The target is a carrier domain-containing protein from Pseudoramibacter alactolyticus.

Target sequence: MEELMSQLWMEELELDIVPKADDSFFDLGGNSITAKYICQDLEEELGFTISIADFYISDRFADIVAAAVKKQEASK

Starting nanobody binder, numbered sequentially like the target: EVQLVESGGGLVQAGGFLRLSCELRGSNVRPRRMAWFRQAPGKEREFVAGMSVGKDYAEFVKGRFTISRDNAKSTVYLQMSSLKPEDTAIYFCARVSYLYDDWRVENALYWGRGTQVTVSS

All structures and binding effects described here are predictions from modelled interfaces, not measurements.

## Mutant 1: R32Q

In the binder's CDR1, R32 packs against target E11 and D41 and forms salt bridges with D41, E44 and E45. With R32Q, the complex is predicted to form less readily. Q32 retains only the packing on E11, and losing a positive charge beside so many carboxylates is the likely cost. The starting design remains the current lead.

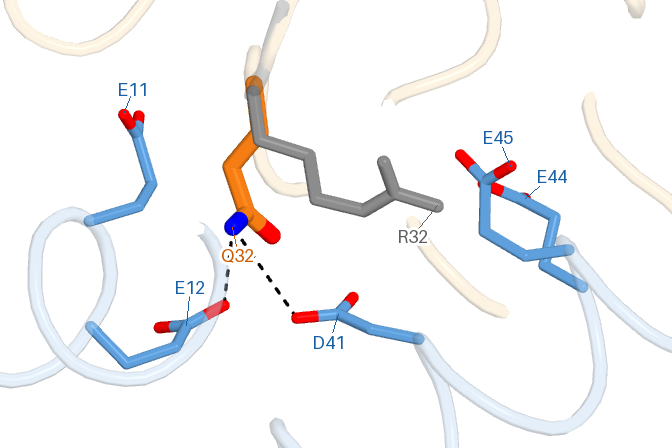
R32Q near target E11, D41, E44 and E45, with the old side chain gray, the new one orange and target residues blue. Only one of the repeated predictions is pictured each time, with dashes for its possible hydrogen bonds; the text follows the consensus of the predictions, so the two can differ.

## Mutant 2: V53L

V53, in CDR2, rests on target M10 and makes a backbone hydrogen bond to E11. The predicted consequence of V53L is a gain in binding, and it becomes the current lead. L53 loses the hydrogen bond but packs on both M10 and E11, suggesting that a slightly longer aliphatic chain covers this surface better.

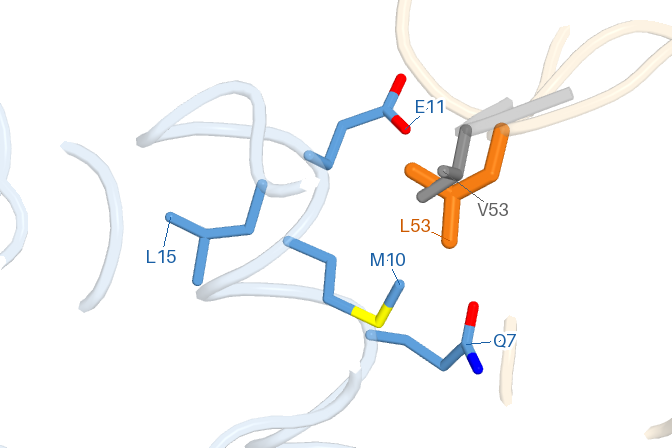
V53L beside target Q7, M10, E11 and L15.

## Mutant 3: Y98R/D102G/V105P

In CDR3, Y98 packs on target L4, Q7, L8 and E45, hydrogen-bonding to E11 and, through its backbone, to E45. D102 and V105 make no lasting contact. Y98R/D102G/V105P moves predicted binding upward, and all three mutations are carried forward.

R98 preserves the packing and backbone bond and adds salt bridges to E11 and E45, although binder R32 loses D41 and framework R69 loses its bridge to E11. Arginine plausibly suits a site that is both nonpolar and acidic. G102 and P105 remain off the target but could reshape the loop, so the credit cannot be divided.

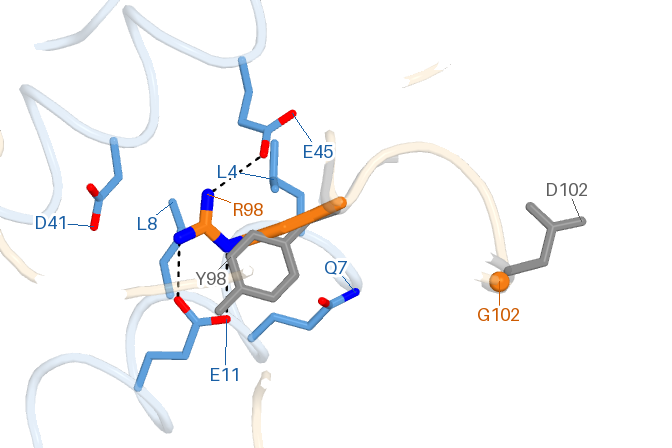
Y98R and D102G, with target L4, Q7, L8, E11 and E45.

## Mutant 4: L99Y

L99, in CDR3, lies against target L46. According to the model, L99Y probably lowers affinity sharply, and it is discarded. Y99 still touches L46, so the contacts do not explain the loss; a bulky, more polar ring may fit this hydrophobic spot poorly.

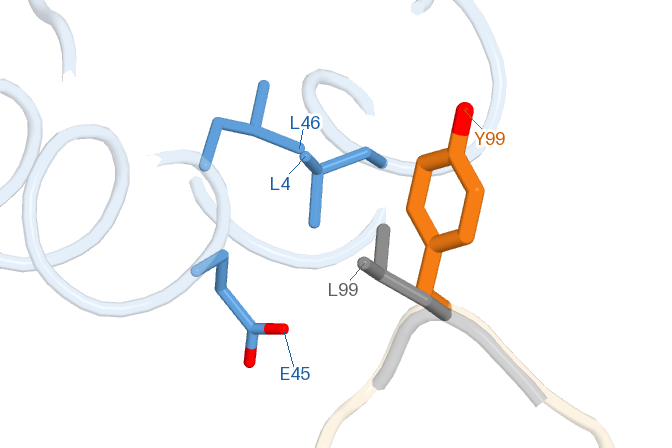
L99Y beside target L4, E45 and L46.

## Mutant 5: N28D/R32S

In CDR1, N28 hydrogen-bonds to target D41 and E44, while R32 now packs on E11. In predicted binding, N28D/R32S is impaired relative to the current lead. D28 pairs with target K36 instead, and S32 only grazes the surface. Binder R30 and R95 find new salt bridges, but R30 loses its bonds to Y37, Q40 and D41. Making the loop more negative may displace it from the acidic face.

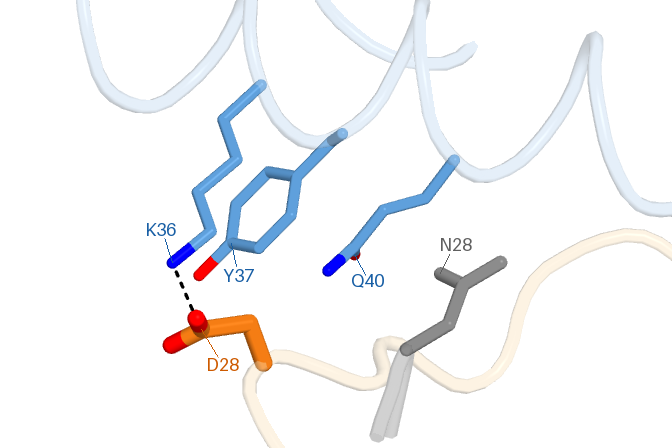
N28D near target K36, Y37 and Q40, with the old binder superposed on the new pose.

## Mutant 6: L99F/L109K/Y110D

L99 contacts target L46, and L109 and Y110, also in CDR3, pack on E44. L99F/L109K/Y110D is expected to bind far less strongly than the current lead. No reliable pose emerges. A ring at 99 echoes L99Y, and aspartate at 110 could repel E44, but neither is tested separately.

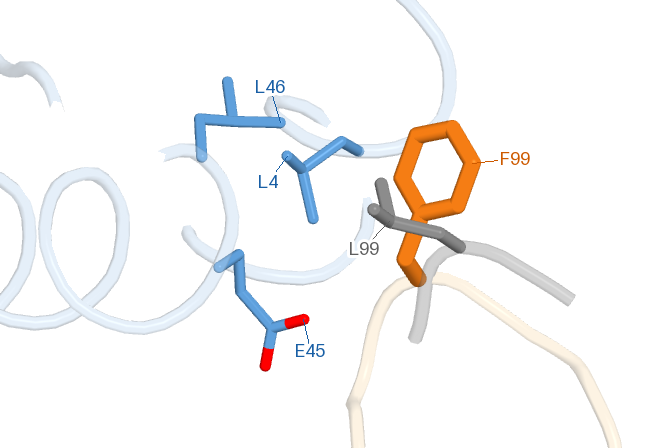
L99F with target L4, E45 and L46.

## Mutant 7: R30Y/R98K

In the current lead, CDR1 residue R30 bridges target E12 and D41, packs on E12 and Y37, and hydrogen-bonds to Q40 and the Y37 backbone. R98 spans E11 and E45. With R30Y/R98K, the complex is predicted to form much less readily, and its geometry is uncertain. Tyrosine removes a charge and lysine offers fewer hydrogen-bond donors than arginine, so both networks may suffer.

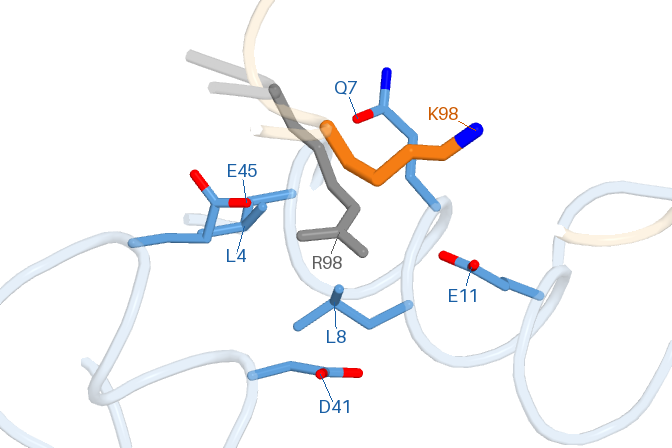
R98K among target L4, Q7, L8, E11 and E45.

## Mutant 8: L53W/Y110Q

L53 covers target M10 and E11, and Y110 lies on E44. The computed consequence of L53W/Y110Q is a large loss of binding. The model cannot place this mutant convincingly. Tryptophan may be too large at 53, or glutamine may lack the packing surface of tyrosine.

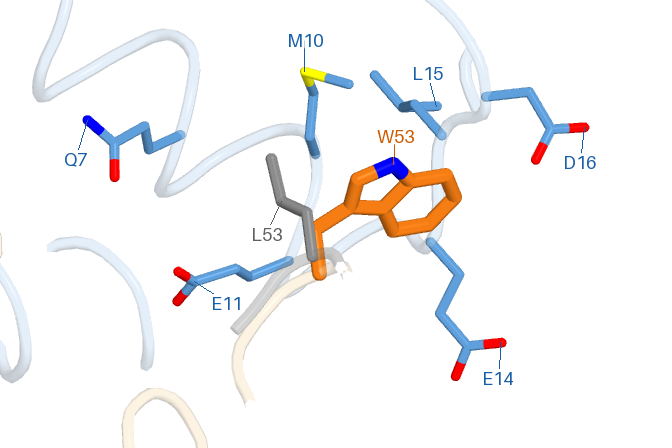
L53W near target Q7, M10, E11 and L15, superposed on the earlier design's pose.

## Mutant 9: V29A/R98P

V29, in CDR1, has no persistent target contact, whereas R98 reaches L4, Q7, L8, E11 and E45. V29A/R98P shifts predicted binding downward and is not kept. A29 stays clear of the target, and P98 touches only E45, while binder R32 picks up L8 and D41. Proline is the likelier cause, since it has neither a charge nor a backbone NH to donate.

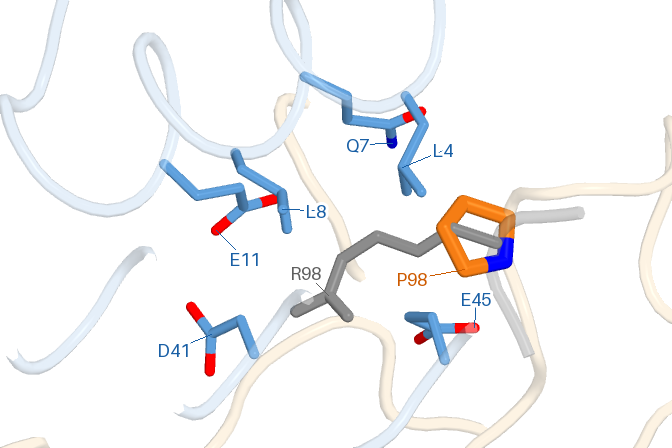
R98P with target L4, Q7, L8, E11 and E45.

## Mutant 10: R30F/S97Y/Y110R

R30 links target E12 and D41, CDR3 residue S97 hydrogen-bonds to E45, and Y110 packs on E44. The model indicates that R30F/S97Y/Y110R probably reduces affinity greatly. With no dependable pose, explanations are tentative: phenylalanine cannot make the polar bonds of R30, and tyrosine may crowd position 97.

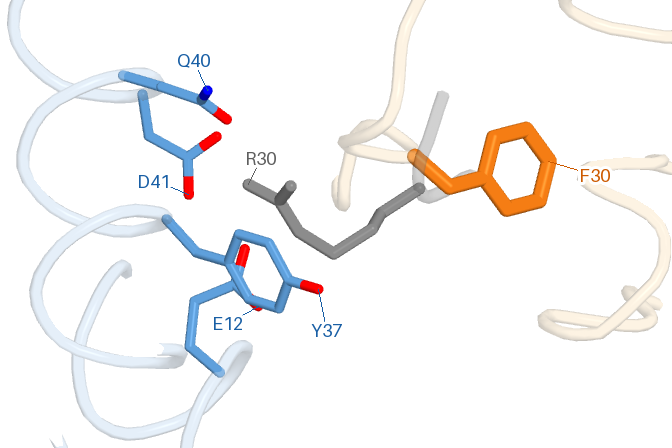
R30F near target E12, Y37, Q40 and D41, superposed on the earlier design's pose.

## Mutant 11: R32K/L53Y/R95K

R32 packs on target E11, L53 on M10 and E11, and R95, in CDR3, forms a salt bridge with E44. Modelled binding is impaired in R32K/L53Y/R95K. Y53 and K95 keep their predecessors' partners, but K32 merely brushes E11 and E12. Binder R30 also loses Q40, and R98 loses Q7. Charge is conserved, so side-chain shape probably matters too.

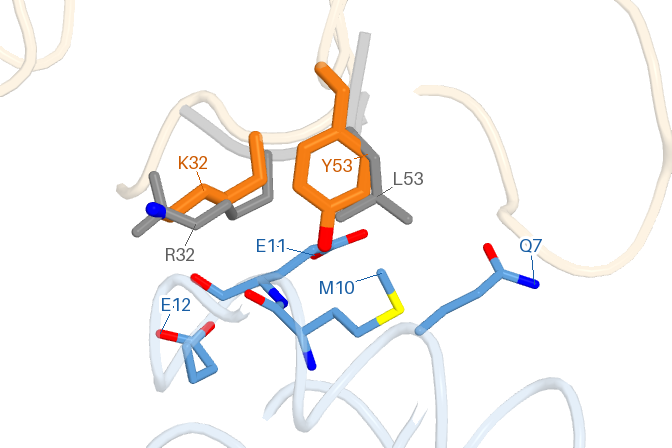
L53Y and R32K beside target Q7, M10, E11 and E12.

## Mutant 12: N28D/L109Y/Y110F

N28 bonds to target D41 and E44, and L109 and Y110 both rest on E44. N28D/L109Y/Y110F appears, in the model, to bind less strongly than the current lead. Y109 gains a hydrogen bond to E45, but F110 scarcely reaches E44, and D28 sits close to the like charges of D41 and E44. Repulsion and lost packing may outweigh the added bond.

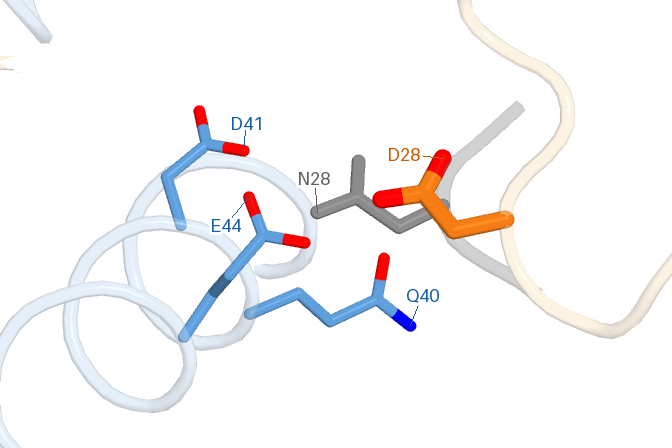
N28D facing target Q40, D41 and E44.

## Mutant 13: V29A/K55T

Neither V29 nor the CDR2 residue K55 holds a steady contact with the target. With V29A/K55T, the complex is predicted to form more readily, and this becomes the current lead. Neither new residue engages the target, and binder N28 loses its bond to E44. The contacts leave the gain unexplained, though an effect on loop conformation is possible.

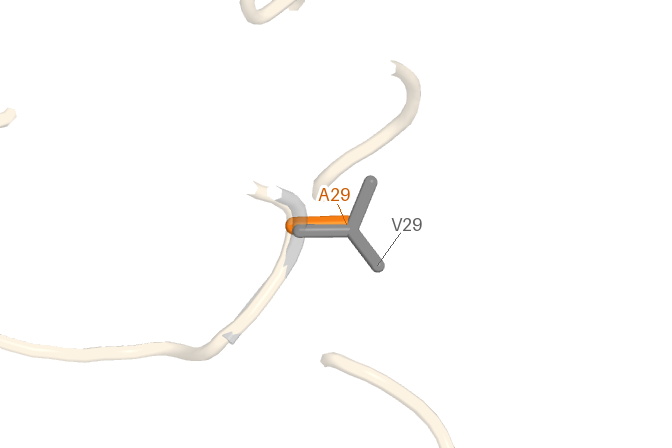
V29A, with no target residue near enough to be drawn.

## Mutant 14: R33F/L109Y

R33, in CDR1, only grazes target Q7, while L109 packs on E44. The predicted result of R33F/L109Y is a large loss in binding, with no trustworthy pose. Despite its marginal contact, R33 might contribute charge or support the loop, but both mutants carrying L109Y have now lost ground.

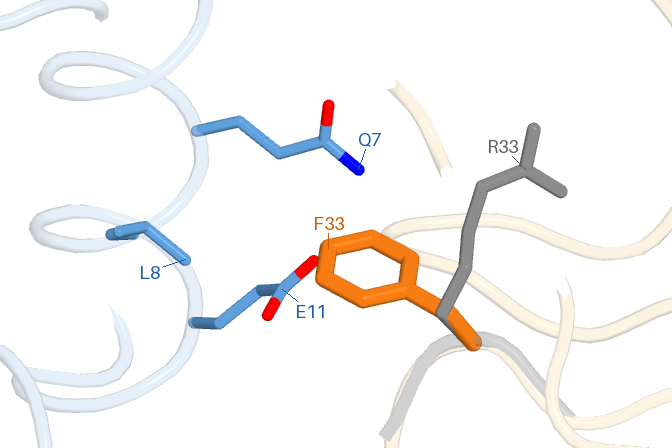
R33F near target Q7, L8 and E11, superposed on the earlier design's pose.

## Mutant 15: R30Y/R32Y/R33N

R30 engages target E12, Y37, Q40 and D41; R32 packs on E11 and now bridges to E12; R33 skims Q7. R30Y/R32Y/R33N sends predicted binding steeply downward. Y32 still packs on E11, but Y30 and N33 make only glancing contacts. Stripping three positive charges from CDR1 probably undoes its attraction to the acidic surface.

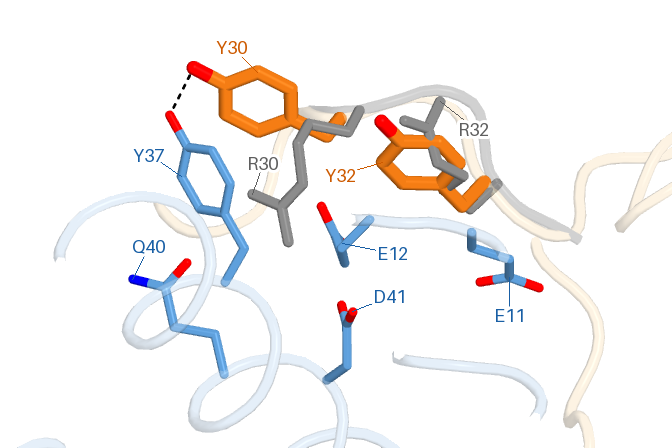
R30Y and R32Y with target E11, E12, Y37, Q40 and D41.

## Mutant 16: N28D

N28 now hydrogen-bonds to target D41 alone. By the model's estimate, N28D probably lowers affinity. D28 again lies near D41 and E44. Here the mutation is isolated and barely changes size, which points to the exchange of a hydrogen-bond donor for a repelling charge.

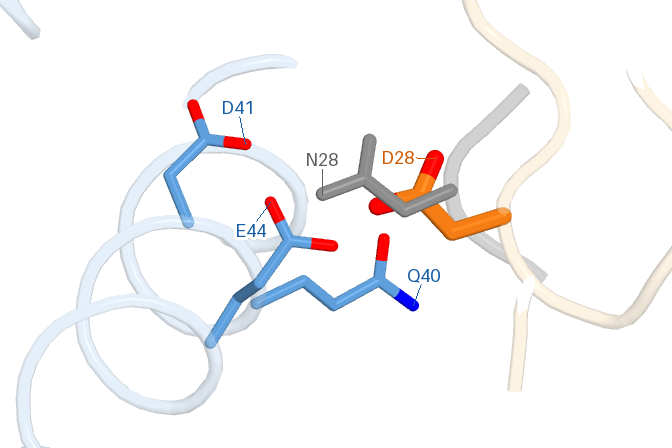
N28D alone, beside target Q40, D41 and E44.

## Mutant 17: N28Y/L53N/R98S

N28 bonds to target D41, L53 packs on M10 and E11, and R98 bridges E11 and E45. Predicted binding is impaired in N28Y/L53N/R98S. Y28 moves to Q40 and E43, and N53 keeps M10 while bonding to Q7 and the L15 backbone. S98 hydrogen-bonds to E11 and E45 but loses both salt bridges and the packing on L4 and L8. The new polar contacts, including bridges from binder R32 to E11 and D41, apparently fail to compensate.

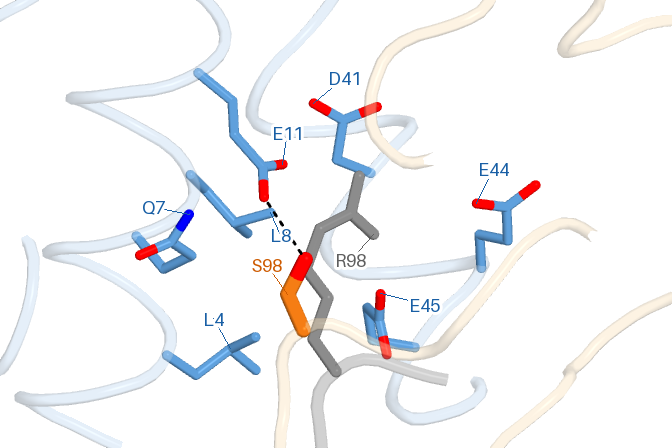
R98S among target L4, Q7, L8, E11 and E45.

## Mutant 18: N28L/S97K

N28 and S97 hydrogen-bond to target D41 and E45, respectively. N28L/S97K is expected to bind far less strongly than the current lead. L28 shifts onto K36 and Y37, and K97 packs on E45 and bonds to its backbone without forming a salt bridge. Binder R98 loses its packing on E11 and Y110 leaves E44, suggesting that the mutations disturb how the loops sit.

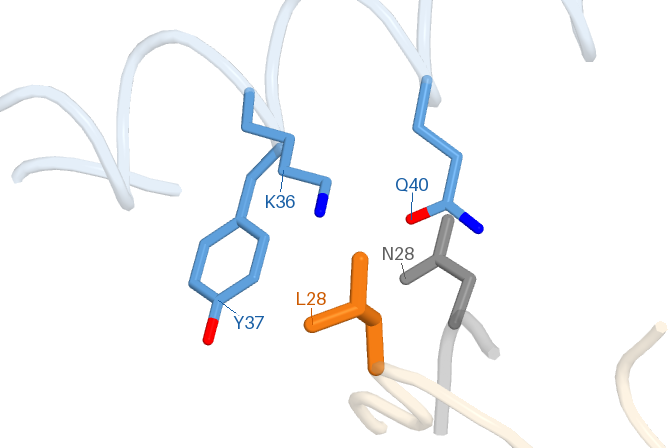
N28L near target K36, Y37 and Q40, with the old binder superposed on the new pose.

## The final design and the target's preferences

The best design is mutant 13, which carries V29A/V53L/K55T/Y98R/D102G/V105P. It is predicted to bind far better than the starting nanobody, with moderate confidence in the modelled interface.

Final sequence: EVQLVESGGGLVQAGGFLRLSCELRGSNARPRRMAWFRQAPGKEREFVAGMSLGTDYAEFVKGRFTISRDNAKSTVYLQMSSLKPEDTAIYFCARVSRLYDGWRPENALYWGRGTQVTVSS

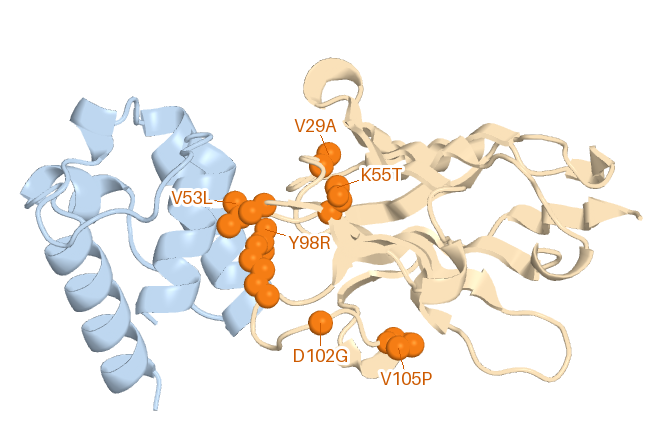
The final complex, with the target pale blue, the binder pale orange and the side chains that differ from the start as orange spheres.

On this acidic, helical surface, the predictions favor binder arginines that combine salt bridges with packing: R30 at target E12 and D41, R32 at E11 and E12, R95 at E44, and R98 between E11 and E45, against L4 and L8. They favor leucine at 53 over target M10 and at 99 against L46. Small, neutral hydrogen-bonding residues suit 28 and 97, facing D41 and E45, while L109 and Y110 supply packing on E44.

The predictions disfavor a negative charge at 28, an aromatic ring at 99 and loss of arginine at 32, each tested alone. On the weaker evidence of combined mutations, they also argue against replacing R30, R98 or Y110, even with lysine at 98, and against bulky residues at 53 and 97.